The target was an acyl-CoA thioesterase from Candidatus Hydrogenedentes, or possibly one domain of it: MQRAQGGARPLLVGRPIQIQPYDIDFAAHVNNAVYVRWLEDLRMDMLRAYCPMRPLMEEGLAPVVAATHIRYVKPLKLFDAPVGRMWCAEMGRATLTLEAEIAVGDTVYTAATQRVMMVNWRTEKAARVPLELRERFAREAGP

The starting binder was a nanobody of 113 residues: QVQLVESGGGLVQPGRSLRLSCAASGYISPPDSVAWYRQAPGKQRELVASILDEKRIEYADSVKGRFTISRDNGKNTVYLQMNSLKPEDTAVYYCNVINGDYWGQGTQVTVSS

Numbering is sequential along each chain and follows no antibody scheme. The site on the target included a mostly strand-forming stretch from Leu12 to Gln18, Arg85 on another strand, and the helical residues Asp45, Arg48 and Ala49. It offered nonpolar surface and backbone hydrogen-bonding groups among several arginines. The binder's CDR3 loop lay along the strands, while CDR1 and CDR2 also reached the helix.

All structures and changes in binding described here were predicted, and none was measured. Each round made replacements in the parent, meaning the best design up to that point.

## Round 1: Tyr59Lys and Ile98Phe

In terms of predicted binding, Tyr59Lys with Ile98Phe was a step backward from the parent. Binder Ile98 had rested against target Gly14, Arg15 and Pro16 and made a backbone hydrogen bond to target Arg85. Binder Tyr59 had made a backbone hydrogen bond to target Gln18.

The variant could not be placed reliably on the target, so its contacts were unknown. A phenyl ring may have been too bulky where isoleucine fitted, although the lysine could also have been responsible. The starting design remained the parent.

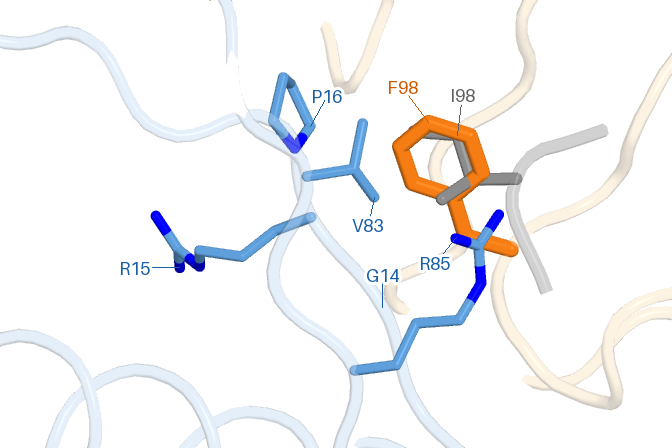
Ile98Phe is shown with target Gly14, Arg15, Pro16 and Arg85, with the old side chain in gray, the new one in orange and target residues in blue. Only one of the repeated predictions is pictured each time, with dashes for its possible hydrogen bonds; the discussion ignores those that don't recur across predictions.

## Round 2: Pro31Val and Arg56Asn

Pro31Val with Arg56Asn was expected to weaken binding greatly. Binder Pro31 had touched target Ala49 and Tyr50. Binder Arg56 had formed a salt bridge with target Asp45 and leaned on target Arg48, despite the nearby positive charges of that residue and target Arg15.

No dependable binding arrangement emerged, perhaps because both replacements disturbed the hold on the helix. Neither was kept.

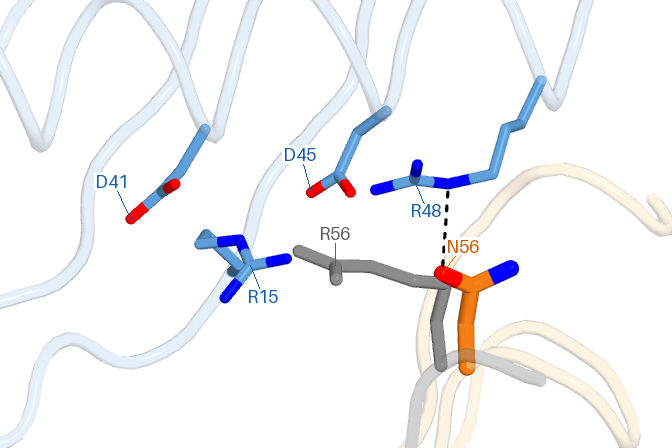
Arg56Asn is shown with target Arg15, Asp41, Asp45 and Arg48.

## Round 3: Ser33Tyr and Asn99Ala

Applied to the parent, Ser33Tyr with Asn99Ala strongly favored predicted binding. Binder Ser33 had hydrogen-bonded to the target backbone at Gly14, and binder Asn99 had done so at Leu12 and Gly14. The new Tyr33 lay against target Arg15 and Pro16. Ala99 preserved the contact with target Leu12 and Val13 and gained a backbone hydrogen bond to target Arg85.

The binder also shifted. Its Ile98 reached target Val83, its Pro31 left target Tyr50, and its framework Leu47 left target Pro16 and Gln18. Aromatic rings pair well with proline and arginine, and the small alanine may have let CDR3 settle closer to the strands, but their contributions could not be separated. Both were carried forward.

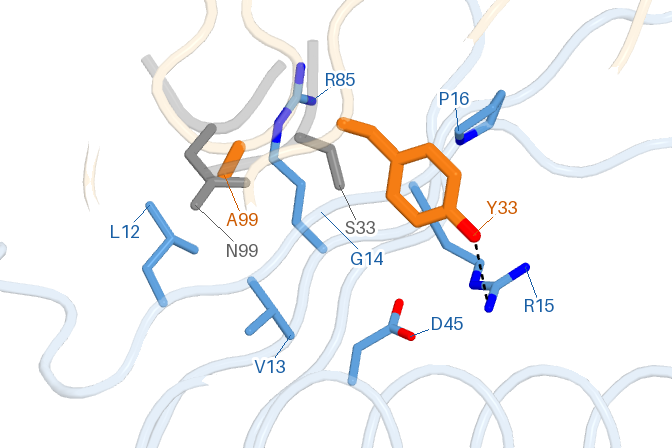
Asn99Ala and Ser33Tyr are shown with target Leu12 through Pro16, Asp45 and Arg85.

## Round 4: Ser29Gly and Tyr33Pro

Ser29Gly with Tyr33Pro, both in CDR1, was computed to be highly unfavorable for binding. Binder Ser29 had only grazed target Arg136, whereas Tyr33 had covered target Arg15 and Pro16.

The variant's position on the target was uncertain. Losing the aromatic ring was a plausible cause, but proline also restricts the backbone and glycine loosens it, so the loop may have changed shape. The parent was retained.

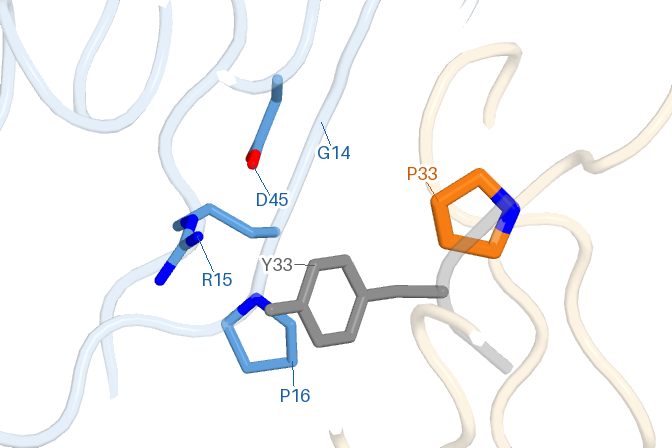
Tyr33Pro is shown with target Gly14, Arg15, Pro16 and Asp45.

## Round 5: Tyr33Trp and Ser50Thr

Against the target, the variant with Tyr33Trp and Ser50Thr was predicted to perform on par with the parent. Tryptophan covered target Arg15 and Pro16 as tyrosine had. In CDR2, Thr50 made fuller contact with target Pro16 than serine had, while Arg56 stopped leaning on target Arg48.

This suggested that either aromatic ring could serve at binder position 33. With no clear gain, the parent kept Tyr33 and Ser50.

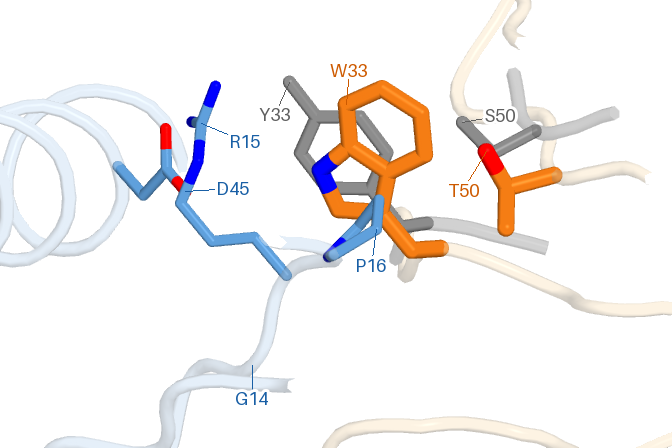
Tyr33Trp and Ser50Thr are shown with target Gly14, Arg15, Pro16 and Asp45.

## Round 6: Ser50Val and Ala99Ser

For modelled binding, Ser50Val with Ala99Ser was a step back from the parent. Binder Val50 pressed against target Pro16, which serine had only brushed. Binder Ser99 kept alanine's contacts with target Leu12 and Val13 and its backbone hydrogen bond to target Arg85.

The contacts did not explain the loss. One possibility was the cost of burying a hydroxyl beside nonpolar side chains. Both replacements were dropped.

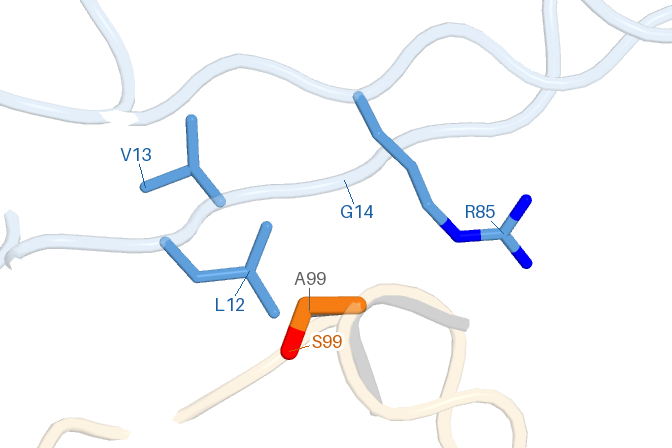
Ala99Ser is shown with target Leu12, Val13, Gly14 and Arg85.

## Round 7: Glu58Ile and Asp101Asn

Glu58Ile with Asp101Asn was expected to improve binding. In CDR2, Glu58 had touched target Gln18, and isoleucine extended that contact to target Pro16. In CDR3, Asp101 had formed a salt bridge with target Arg85, whereas asparagine hydrogen-bonded to that arginine and lay against it.

An exposed salt bridge often contributes little, because water already stabilizes both charges. A neutral hydrogen bond plus added nonpolar contact may therefore have been worth more. Both replacements entered the parent.

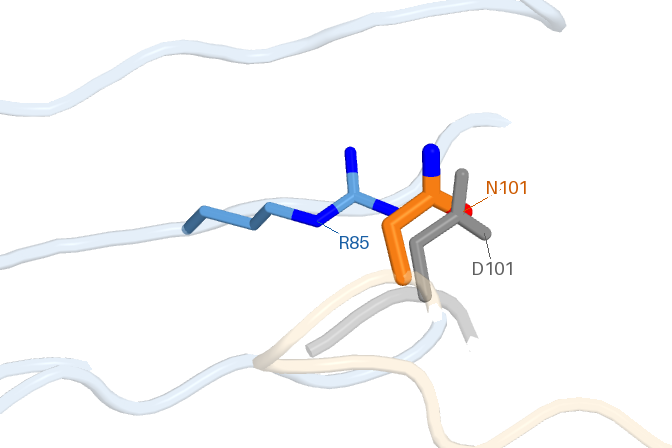
Asp101Asn is shown with target Arg85.

## Round 8: Pro31Trp and Ile57Thr

Introduced into the parent, Pro31Trp with Ile57Thr favored computed binding. Binder Pro31 no longer had a stable contact by this stage, but tryptophan reached target Arg48 and Ala49 on the helix. Position 57 in CDR2 made no lasting contact with either side chain.

The broad indole ring, which suits the flat surface of an arginine, was the likelier source of the gain, though it was not tested alone. Both replacements were carried forward.

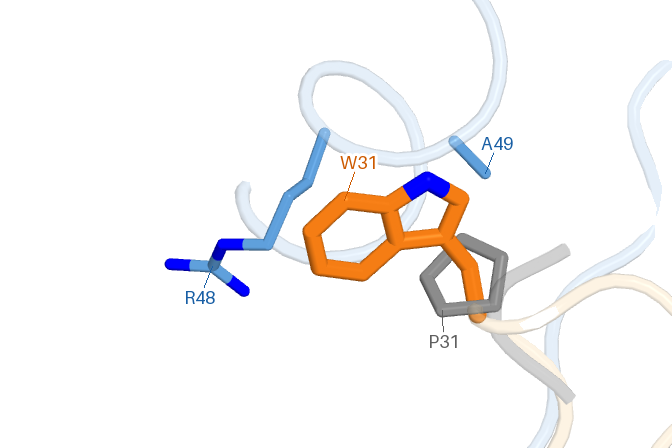
Pro31Trp is shown with target Arg48 and Ala49.

## Round 9: Trp31Gly and Gly100Leu

Trp31Gly with Gly100Leu was predicted to be unfavorable for binding. Glycine at binder position 31 gave up the contact with target Arg48 and Ala49. In CDR3, Leu100 settled against target Leu12, which glycine had scarcely reached.

The added nonpolar contact apparently did not make up for the lost ring, or the leucine carried a cost of its own. The parent stood.

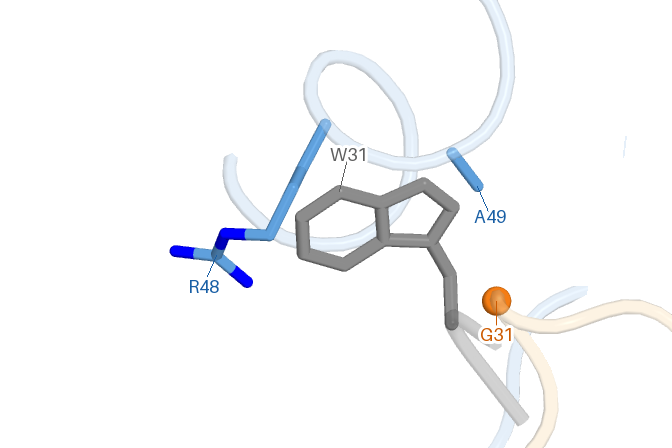
Trp31Gly is shown with target Arg48 and Ala49.

## Round 10: Leu52Asn and Arg56Ser

The variant with Leu52Asn and Arg56Ser, both in CDR2, performed worse than the parent in the prediction. Binder Leu52, originally against target Asp45, by now had no persistent contact, and asparagine made none either. Binder Arg56 had sat near the like charge of target Arg48, while serine did not engage the target.

Relieving that repulsion might have been expected to help, so the contacts left the result unexplained. Neither replacement was kept.

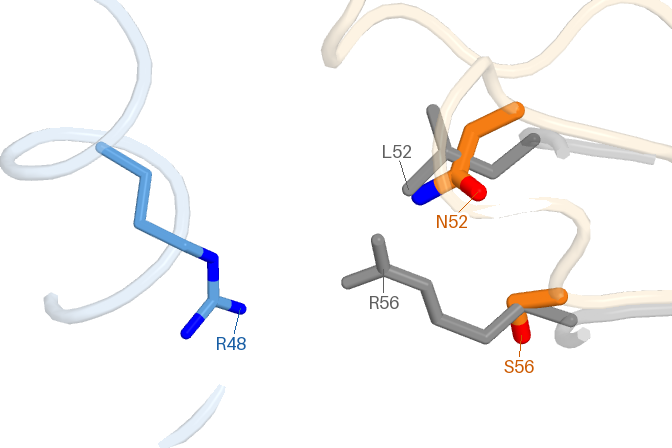
Arg56Ser and Leu52Asn are shown with target Arg48.

## Round 11: Leu52Asn and Lys55Gly

In terms of predicted binding, Leu52Asn with Lys55Gly was a setback. Neither original CDR2 residue had held a stable contact. Asn52 just brushed target Arg48, and Gly55 stayed out of contact.

Elsewhere, binder Tyr33 gained a hydrogen bond to target Arg15. Target Arg48 gained a salt bridge with binder Asp53 and contact with binder Glu54, and was no longer close to binder Arg56. These attractive-looking changes did not account for the outcome, which may have reflected a cost within the loop. The parent was unchanged.

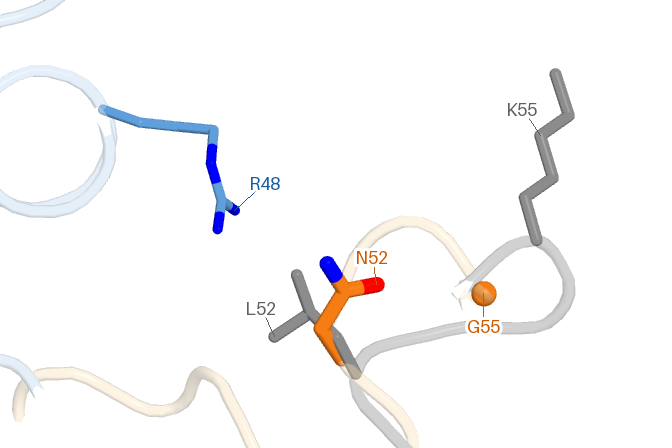
Leu52Asn and Lys55Gly are shown with target Arg48.

## Round 12: Trp31Asp and Asn101Asp

Trp31Asp with Asn101Asp was expected to weaken binding. Binder Asp31 traded the ring's contact with target Arg48 for a salt bridge and still touched target Ala49. Binder Asp101 stayed against target Arg85, with a salt bridge replacing the neutral hydrogen bond.

As in round 7, the design with the neutral residue at binder position 101 fared better. Stripping water from the carboxylates may have cost more than charge pairing returned. Both replacements were discarded.

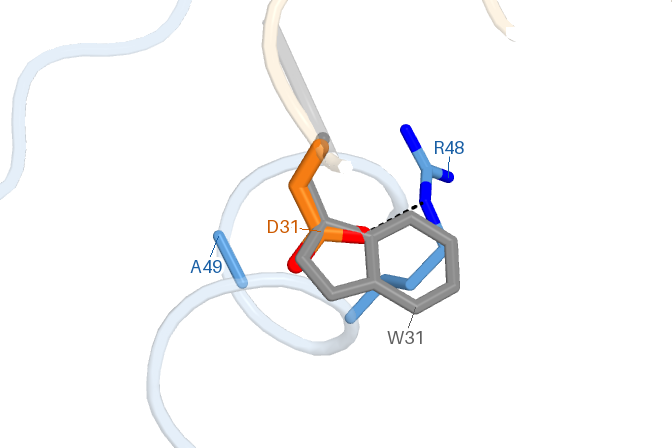
Trp31Asp is shown with target Arg48 and Ala49.

## Round 13: Leu52Asn and Gly100Leu

Applied to the parent, Leu52Asn with Gly100Leu disfavored modelled binding. Binder position 52 remained without a firm contact, and this time Leu100 only skimmed target Leu12, as glycine had. Binder Arg56 also came near the positive charge of target Arg15.

The variant thus seemed to add repulsion without adding useful contact, and it was not kept.

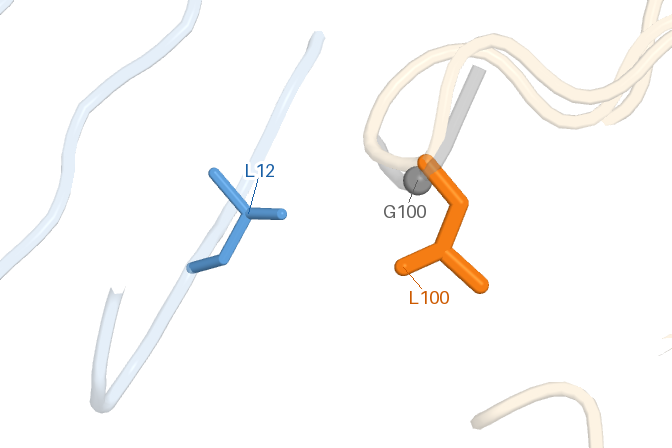
Gly100Leu is shown with target Leu12.

## Round 14: Tyr33Gly and Ala99Tyr

Tyr33Gly with Ala99Tyr was computed to be very unfavorable for binding. Glycine removed the binder ring that had covered target Arg15 and Pro16. Tyrosine put a large ring where alanine had fitted against target Leu12 and Val13, with a backbone hydrogen bond to target Arg85.

No trustworthy placement was found, so lost contact at one position and crowding at the other remained inferences. The parent was retained.

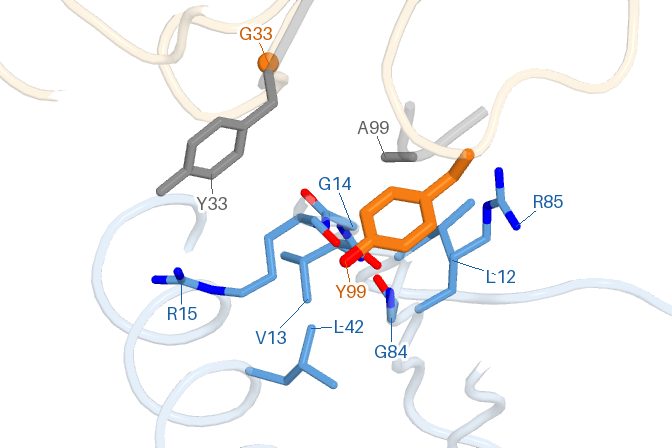
Ala99Tyr and Tyr33Gly are shown with the variant laid onto the parent's pose, beside target Leu12 through Arg15, Leu42, Gly84 and Arg85.

## Round 15: Val34Met and Leu52Asn

Against the target, the variant with Val34Met and Leu52Asn was predicted to do worse than the parent. Position 34 in CDR1 had no lasting contact before or after. Binder Asn52 lightly touched target Arg48, and binder Glu54 gained a salt bridge to it.

The contacts again offered no explanation, and the variant was set aside. Every variant containing Leu52Asn had lost ground, suggesting that leucine supported the shape of CDR2, although that replacement was never made alone.

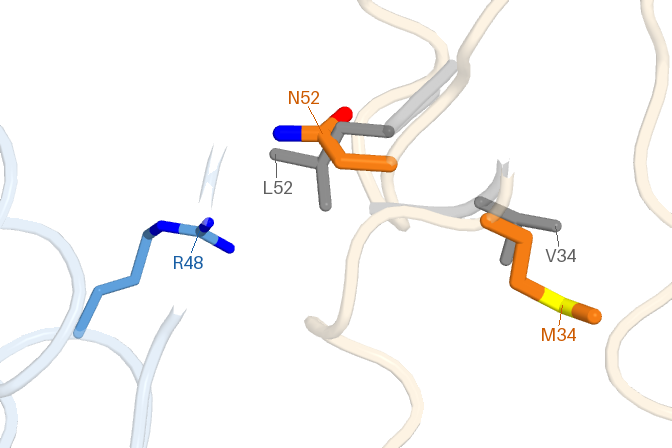
Leu52Asn and Val34Met are shown with target Arg48.

## The final design and the target's preferences

The best design overall came from round 8 and was predicted to bind far better than the start: QVQLVESGGGLVQPGRSLRLSCAASGYISPWDYVAWYRQAPGKQRELVASILDEKRTIYADSVKGRFTISRDNGKNTVYLQMNSLKPEDTAVYYCNVIAGNYWGQGTQVTVSS

It carried Pro31Trp, Ser33Tyr, Ile57Thr, Glu58Ile, Asn99Ala and Asp101Asn, and its interface was modelled with confidence.

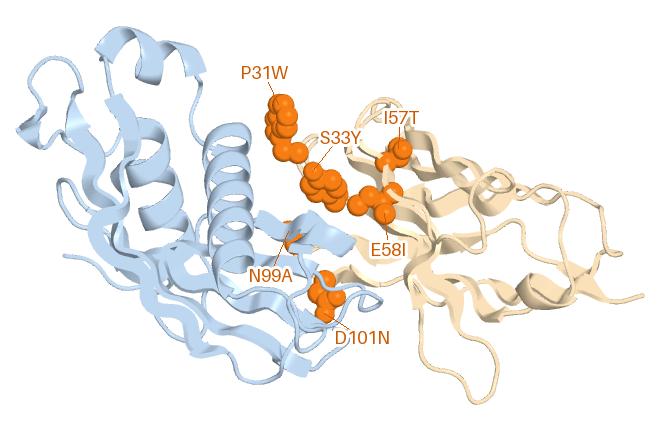
The whole final complex is shown with the target in pale blue, the binder in pale orange and side chains that differ from the start as orange spheres.

The predictions favored a CDR3 fitted closely to the target's strands. This meant isoleucine at binder position 98, against target Gly14 through Pro16 and Val83, and a small nonpolar alanine at 99, against target Leu12 and Val13. Both made backbone hydrogen bonds to target Arg85, which a neutral asparagine at binder position 101 also engaged.

In the other binder loops, they favored tryptophan at 31 against target Arg48 and Ala49, an aromatic ring at 33 over target Arg15 and Pro16, and a nonpolar isoleucine at 58 beside target Pro16 and Gln18.

They disfavored binders that lost either aromatic ring, enlarged the side chains at 98 to 100, replaced Leu52 with asparagine, removed Arg56, or placed aspartates at 31 and 101. Because replacements came in pairs, each single-position preference remained an inference. Overall, the predictions favored covering this target's arginines with well-fitted neutral side chains over pairing them with additional negative charges.